Interviewer: The target is a thioesterase domain-containing protein from Pararhizobium polonicum, possibly a single domain of it.

Target sequence: MKVLREEGGEVEISLRSRPELTNRKGDIHGGVLASLIDLAASRATRSLGELKGVSTVTLLTNYIAPAQGDITIRATVLKAGRSTSFVDVRICNADGDLAATGSITLRIIR

Starting minibinder: SLKEKALELLEKLKEAIKEKKNGDKSEVIKKGAEWAAELKDLVKQAYQEGSADADKIEEYYIEFVGYLQDLAN

This is the structural model for those sequences.
């Protein structure tokens, strides 16, 4: 897993598929995708400034198409208030096609 | 170290899966969920400490989730 960008409420992560992350068809497990979405949203929020932590309040995922091979996870903070951050996340396959989306609300711990 | 603790949880899950491969998996799934929460807390602690191992601990976490979900299927 490689973090390509992490600043200003923007995160980009590259992940190479591995057998431990996939089912028999080579599809990355939905739970792994949800975990990546949550991790990316946390990193995006933390990239805005110094925080003690974040806690996920809501995580909504949509699985659009199979995620296979190398994927890119992109998170963008849509709005960060005093105590709450709203983050949009997209997961794309190597061909650029959308595999999954996430809408995340985080509590900010200062 | 936080990295050693994270690896221990991952290895514990892998061993539990091996022991119950042909048996009732419900106990391993329940324990795995508890360990996943503990491992997620280690990720949070690594960030709070500014640990150089944070990326590796995250890799252990996503790998852990992969094994746990594969077991549940």
């Amino acid at each position: 897993m490689k973090v390509l960008r992490e600043e200003g409420g923007e995160v980009e992560i590259s992940l190479r598929s591995r057998p431990e992350l996939t089912n028999r068809k080579g599809d990355i497990h939905g739970g792994v995708l949800a975990s990546l979405i949550d991790l990316a949203a946390s990193r995006a929020t933390r990239s805005l400034g110094e925080l003690k932590g974040v806690s996920t309040v809501t995580l909504l995922t949509n699985y659009i198409a199979p995620a296979q091979g190398d994927i890119t996870i992109r998170a963008t903070v849509l709005k960060a208030g005093r105590s709450t951050s709203f983050v949009d996340v997209r997961i794309c396959n190597a061909d650029g096609d959308l595999a999954a989306t996430g809408s995340i609300t985080l509590r900010i711990i200062r | 170290s936080l990295k050693e603790k994270a690896l221990e949880l991952l290895e514990k899950l892998k061993e539990a899966i091996k022991e119950k491969k042909n048996g009732d998996k419900s106990e391993v799934i329940k324990k795995g969920a508890e360990w996943a929460a503990e491992l997620k807390d280690l990720v949070k602690q690594a960030y709070q400490e500014g640990s150089a191992d944070a990326d590796k601990i995250e890799e252990y976490y996503i790998e852990f989730v992969g094994y746990l979900q594969d077991l549940a299927n």

Designer: Every structure and outcome here comes from computational prediction, with nothing measured in an assay.

Interviewer: What does E63K do in the binder's third helix?

Designer: The modelled interface is essentially unchanged, so the starting design remains the parent. Glu63 lies against the target's Glu20, an acid beside an acid. Lys63 keeps that contact but comes close to the target's Arg18, so it probably trades one repulsion for another.

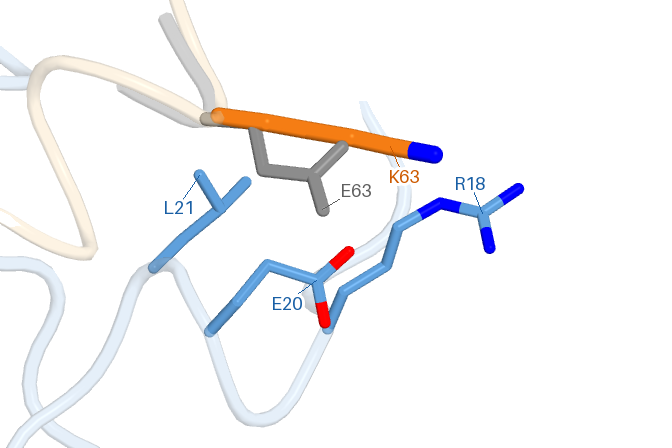
E63K beside the target's Arg18, Glu20 and Leu21, with the old side chain gray, the new one orange and target residues blue. Only one of the repeated predictions is pictured each time, with dashes for its possible hydrogen bonds; the discussion ignores those that don't recur across predictions.

Interviewer: And Q69E, farther along that helix?

Designer: It is predicted to strengthen binding greatly, and this variant becomes the parent. Gln69 rests against the target's His29 and hydrogen-bonds to the backbone of Gly31. Glu69 keeps both interactions and also sits against Gly31. That glycine lies at the start of a target helix, where exposed backbone amides often welcome a negative charge, which may explain the gain.

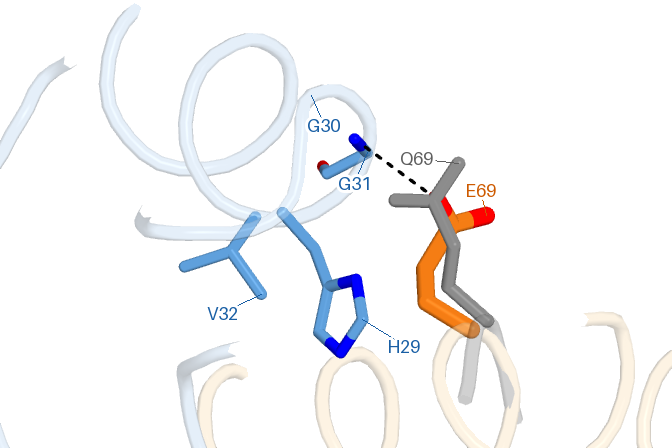
Q69E with the target's His29, Gly30, Gly31 and Val32.

Interviewer: What about Y47E, in the second helix?

Designer: It is computed to be neutral, and the parent stays. Tyr47 lies along the target's Arg43 and Arg46. Glu47 gives up the Arg43 contact but forms a salt bridge with Arg46 and a hydrogen bond to Ser42. An aromatic ring and an acid can both partner arginine, and here they seem comparable.

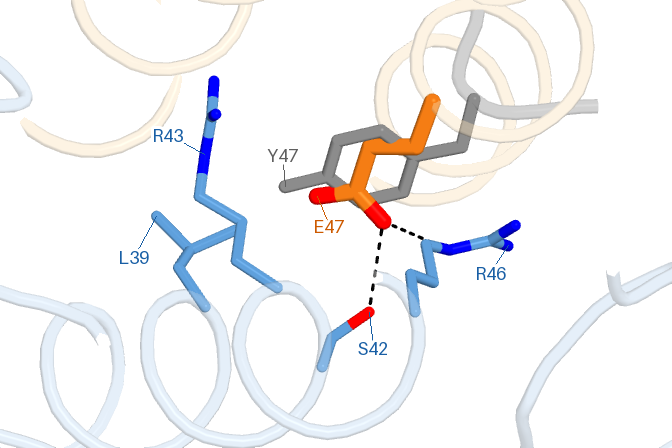
Y47E near the target's Leu39, Ser42, Arg43 and Arg46.

Interviewer: How do Y47I, E59K, E63D and Y67E fare together?

Designer: The modelled interface deteriorates sharply, and the binder can no longer be placed reliably. In the parent, Tyr47 meets the target's Arg43 and Arg46, Glu59 hydrogen-bonds to the backbone of Met1, Glu63 now bridges to Arg18, and Tyr67 touches Glu20. Reversing the charge at 59 or adding an acid near Glu20 could be costly, but no single substitution can be blamed.

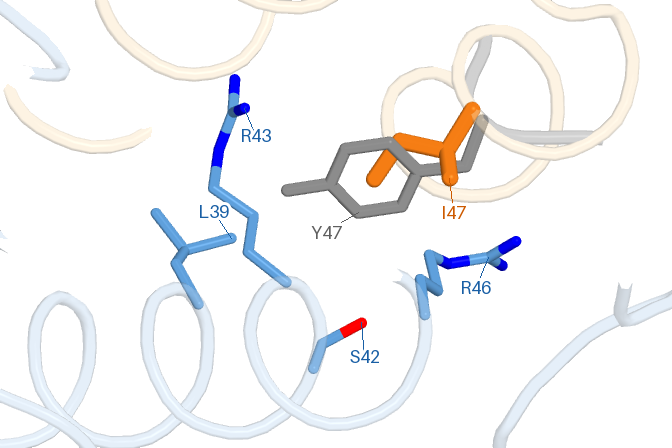
Y47I, with the variant overlaid on the parent's pose, near the target's Leu39, Ser42, Arg43 and Arg46.

Interviewer: What happens with K44R and E69K?

Designer: The pair is computed to be highly unfavorable, leaving the binder's position uncertain. Lys44, in the second helix, only grazes the target's Arg46 and Val54, whereas Glu69 engages His29 and Gly31. I suspect the charge reversal at 69, given how well the acid does there, though Arg44 may contribute.

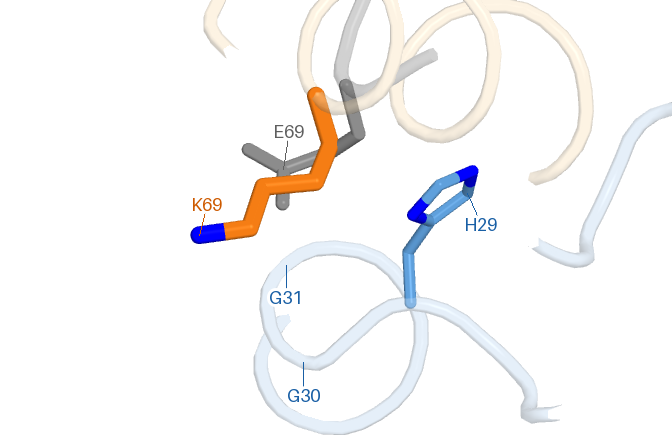
E69K beside the target's His29, Gly30 and Gly31.

Interviewer: And D55T with Y67V, both in the third helix?

Designer: The modelled interface improves, and both pass into the new parent. Asp55 forms a salt bridge with the target's Arg43; Thr55 hydrogen-bonds to it instead and also touches Met1, plausibly helped by its methyl group. Val67 largely withdraws from the target's Glu20, where Tyr67 rests. Elsewhere, the binder's Ile62 reaches Leu15 and its Asp70 hydrogen-bonds to His29, while Glu69 sits less closely against Gly31. Either substitution could be responsible for the gain.

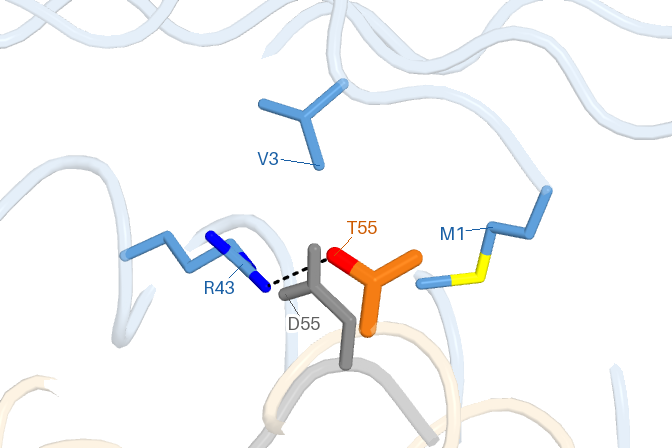
D55T among the target's Met1, Val3 and Arg43.

Interviewer: What does E58Y do?

Designer: It is predicted to weaken binding severely, with no dependable placement of the binder. Glu58, in the third helix, lies against the target's Met1 and Leu39 while forming a salt bridge with Arg43. Tyrosine cannot supply that charge, which is a likely cause, and its bulk may add to the problem.

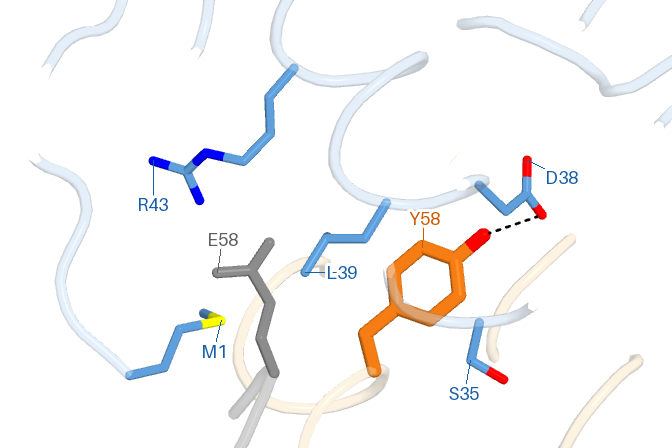
E58Y with the target's Met1, Ser35, Asp38, Leu39 and Arg43.

Interviewer: How about V67I?

Designer: The modelled interface holds steady, so Val67 stays. Both side chains merely brush the target's Glu20. At this edge of the interface, an extra carbon apparently finds little to do.

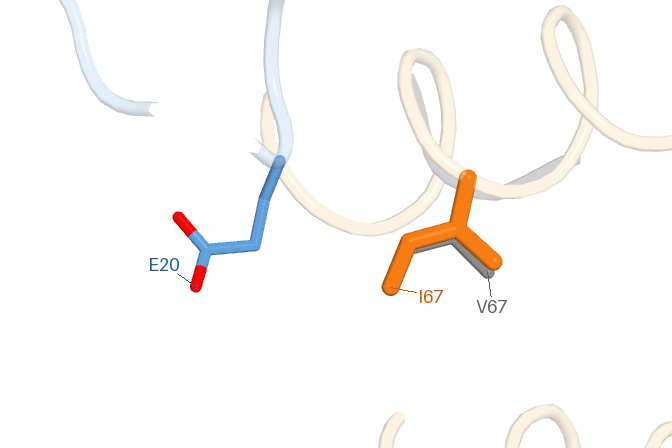
V67I near the target's Glu20.

Interviewer: And K20M combined with E63M?

Designer: Together they are computed to be strongly unfavorable. The binder's position 20 is in a loop and has no lasting target contact as either residue. Met63 loses the salt bridge to the target's Arg18 and only skims Arg18, Glu20 and Leu21. The binder's Thr55, Tyr61 and Ile62 also lose contact with Met1, Leu39 and Leu15, respectively. The loosening is widespread, and this pair cannot show which substitution causes it.

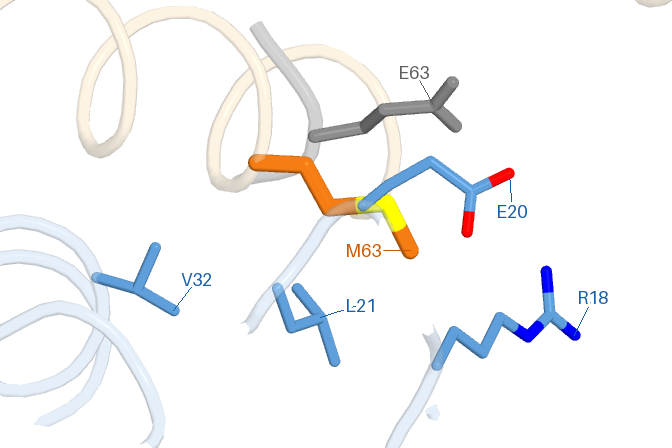
E63M with the target's Arg18, Glu20, Leu21 and Val32.

Interviewer: What comes of K44R, Y61E, I62L and G66A?

Designer: This variant is predicted to weaken binding. Arg44 loses the lysine's faint contacts, and Glu61 no longer reaches the target's Leu39 as Tyr61 does. Ile62 nestles against Leu15, Leu21 and Leu36, whereas Leu62 shifts to Val32, Ser35 and Leu36. Ala66 gains a contact with Leu21. Disturbed packing on the target's leucines is a plausible cause, but the four effects cannot be separated.

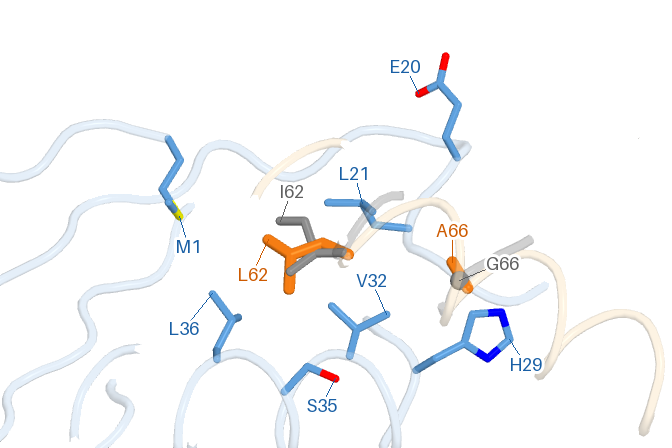
I62L and G66A with the target's Met1, Glu20, Leu21, His29, Val32, Ser35 and Leu36.

Interviewer: And E59L, Y61S, E69S and D70N, all in the third helix?

Designer: The modelled interface deteriorates substantially. Leu59 loses the hydrogen bond to the target's Met1 backbone, Ser61 leaves Leu39, and Ser69 keeps the His29 contact but loses the bond to Gly31. Asn70 retains the hydrogen bond to His29 and adds bonds to the backbone of the target's Glu20 and Thr22. Those gains apparently cannot offset the combined losses.

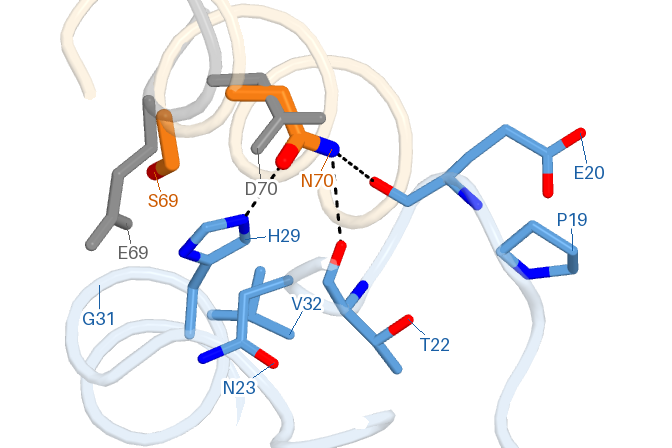
D70N and E69S with the target's Pro19, Glu20, Thr22, Asn23, His29, Gly31 and Val32.

Interviewer: What does E58L do on its own?

Designer: It is computed to be very unfavorable. Leu58 still lies against the target's Met1 and Leu39, but the salt bridge to Arg43 disappears, as does the hydrogen bond from the binder's Thr55 to that arginine. Since tyrosine also fares badly here, I infer that packing is insufficient and the acid helps hold Arg43 in place.

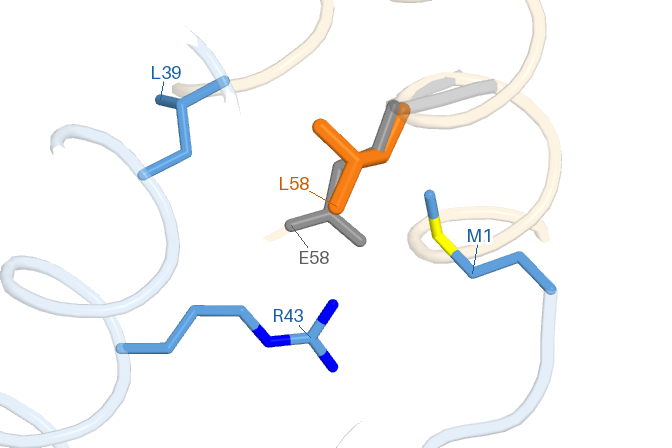
E58L between the target's Met1, Leu39 and Arg43.

Interviewer: And E59I?

Designer: Binding is predicted to weaken greatly, and the binder has no reliable position. Glu59 touches the target's Met1 and hydrogen-bonds to its backbone, which an isoleucine side chain cannot do. That bond may be an anchor, consistent with the poor combinations containing Lys59 or Leu59. However, Met1 begins the modelled chain, so this site could differ in a longer protein.

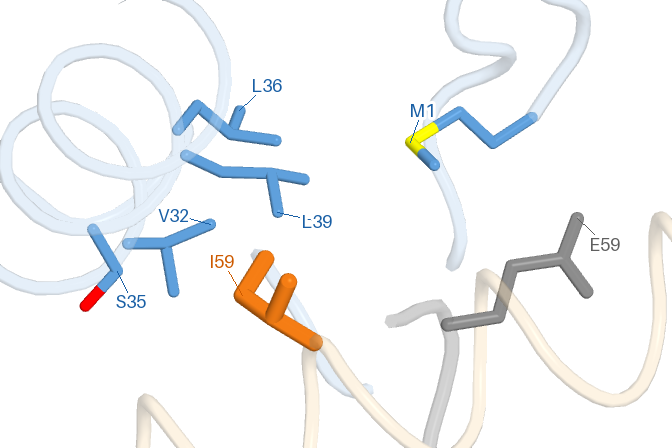
E59I with the target's Met1, Val32, Ser35, Leu36 and Leu39.

Interviewer: What about E69D?

Designer: Predicted binding is about the same, and Glu69 stays. Asp69 preserves the contact with the target's His29 and the hydrogen bond to the Gly31 backbone. This suggests that the carboxylate matters more than the exact length of the side chain.

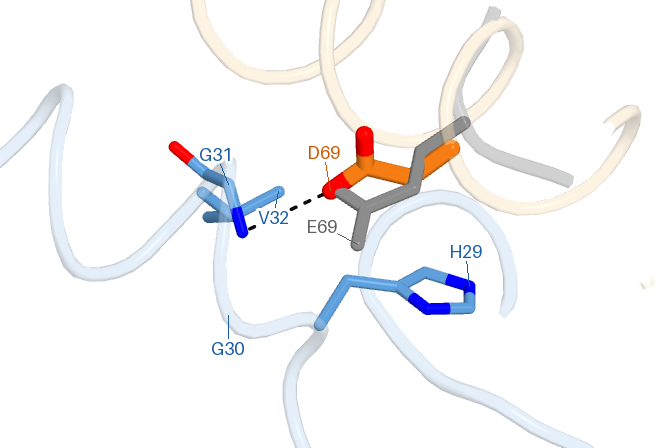
E69D with the target's His29, Gly30, Gly31 and Val32.

Interviewer: How do K3I, N22P, A54L and G66A do together?

Designer: They are computed to be favorable, and all four enter the new parent. The binder's position 3, in the first helix, and position 22, in a loop, have no persistent target contact before or after. In the third helix, Leu54 lies against the target's Arg43, which Ala54 hardly reaches. Gly66 only brushes the target's Glu20, His29 and Val32, whereas Ala66 settles against Leu21.

Added packing and alanine's preference for helices could both help. Still, G66A also appears in an unfavorable combination, and none of the four can be credited alone.

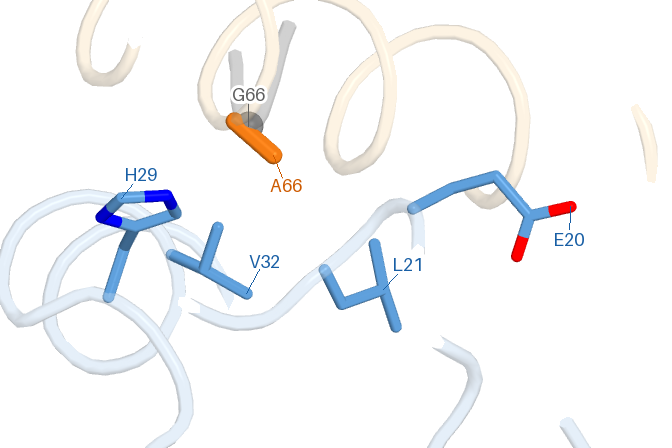
G66A with the target's Glu20, Leu21, His29 and Val32.

Interviewer: What follows from A66R and D70L?

Designer: The modelled interface deteriorates markedly. Arg66 keeps the contact with the target's Leu21, reaches His29 and Val32, and hydrogen-bonds to the backbone of Thr22. But Leu70 loses the hydrogen bond to His29, the binder's Val65 leaves Val32, and its Thr55 loses the bond to Arg43. The large arginine may displace the helix, or the missing aspartate may matter more.

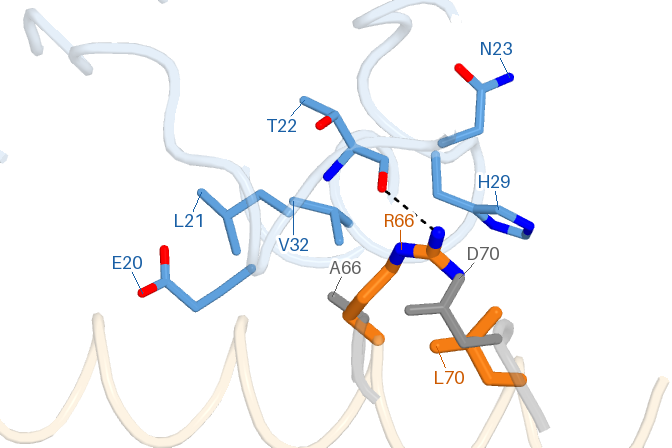
A66R and D70L with the target's Glu20, Leu21, Thr22, Asn23, His29 and Val32.

Interviewer: And E63M alone?

Designer: It is computed to be neutral, so the parent stays. Glu63 rests against the target's Glu20, while Met63 only grazes Arg18 and Leu21, and the binder's Glu69 regains closer contact with Gly31. This casts suspicion on K20M in the earlier pair, but the parent differs too: its Glu63 has no salt bridge to lose. The contacts don't settle the difference.

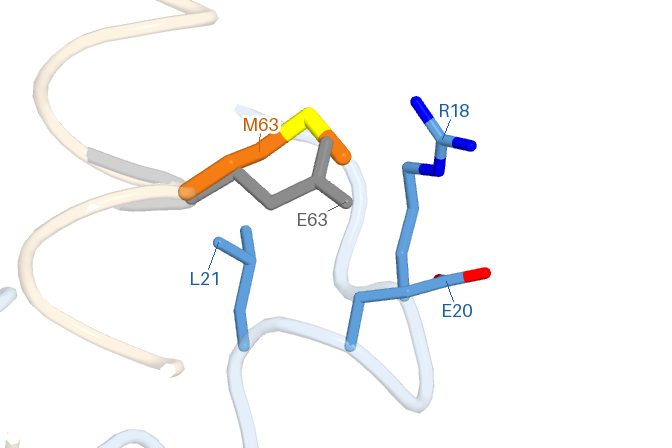
E63M near the target's Arg18, Glu20 and Leu21.

Interviewer: Which design comes out best overall?

Designer: The one carrying K3I, N22P, A54L, D55T, G66A, Y67V and Q69E. It is predicted to bind far more strongly than the start, and its interface is modelled with confidence.

Final sequence: SLIEKALELLEKLKEAIKEKKPGDKSEVIKKGAEWAAELKDLVKQAYQEGSADLTKIEEYYIEFVAVLEDLAN

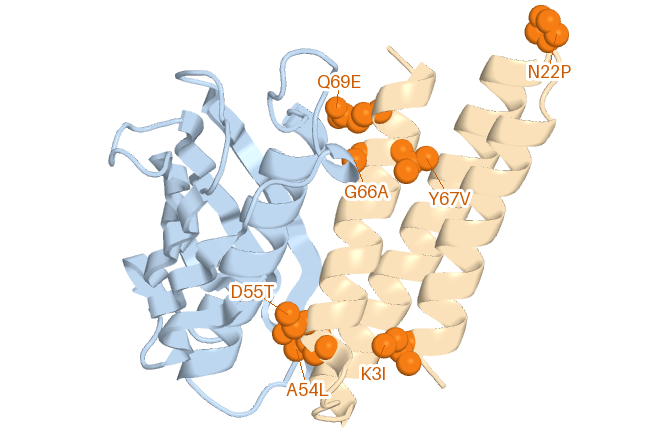
The final complex, with the target pale blue, the binder pale orange and side chains that differ from the start as orange spheres.

Interviewer: What does this target want from a binder?

Designer: The predictions favor a third helix with polar anchors around a hydrophobic middle. The clearest preferences are Glu58 for the target's Arg43, Glu59 for its Met1 backbone, and glutamate or aspartate at 69 for its His29 and Gly31.

In the middle, the binder's Tyr61 covers Leu39, Ile62 meets Leu15, Leu21 and Leu36, Val65 lies on Gly31 and Val32, and a small Ala66 touches Leu21. At the ends, Leu54 and Thr55 flank the target's Arg43, and Asp70 hydrogen-bonds to His29. None of these is varied alone, so their individual value is less certain.

The second helix adds Lys40, paired with the target's Asp38, and tyrosine or glutamate at 47 beside Arg46. Positions 63 and 67 tolerate the single substitutions tried.

The predictions argue against replacing the acids at 58 or 59 with hydrophobic residues. More tentatively, they disfavor lysine at 69, a small or acidic residue at 61, and arginine at 66 together with leucine at 70.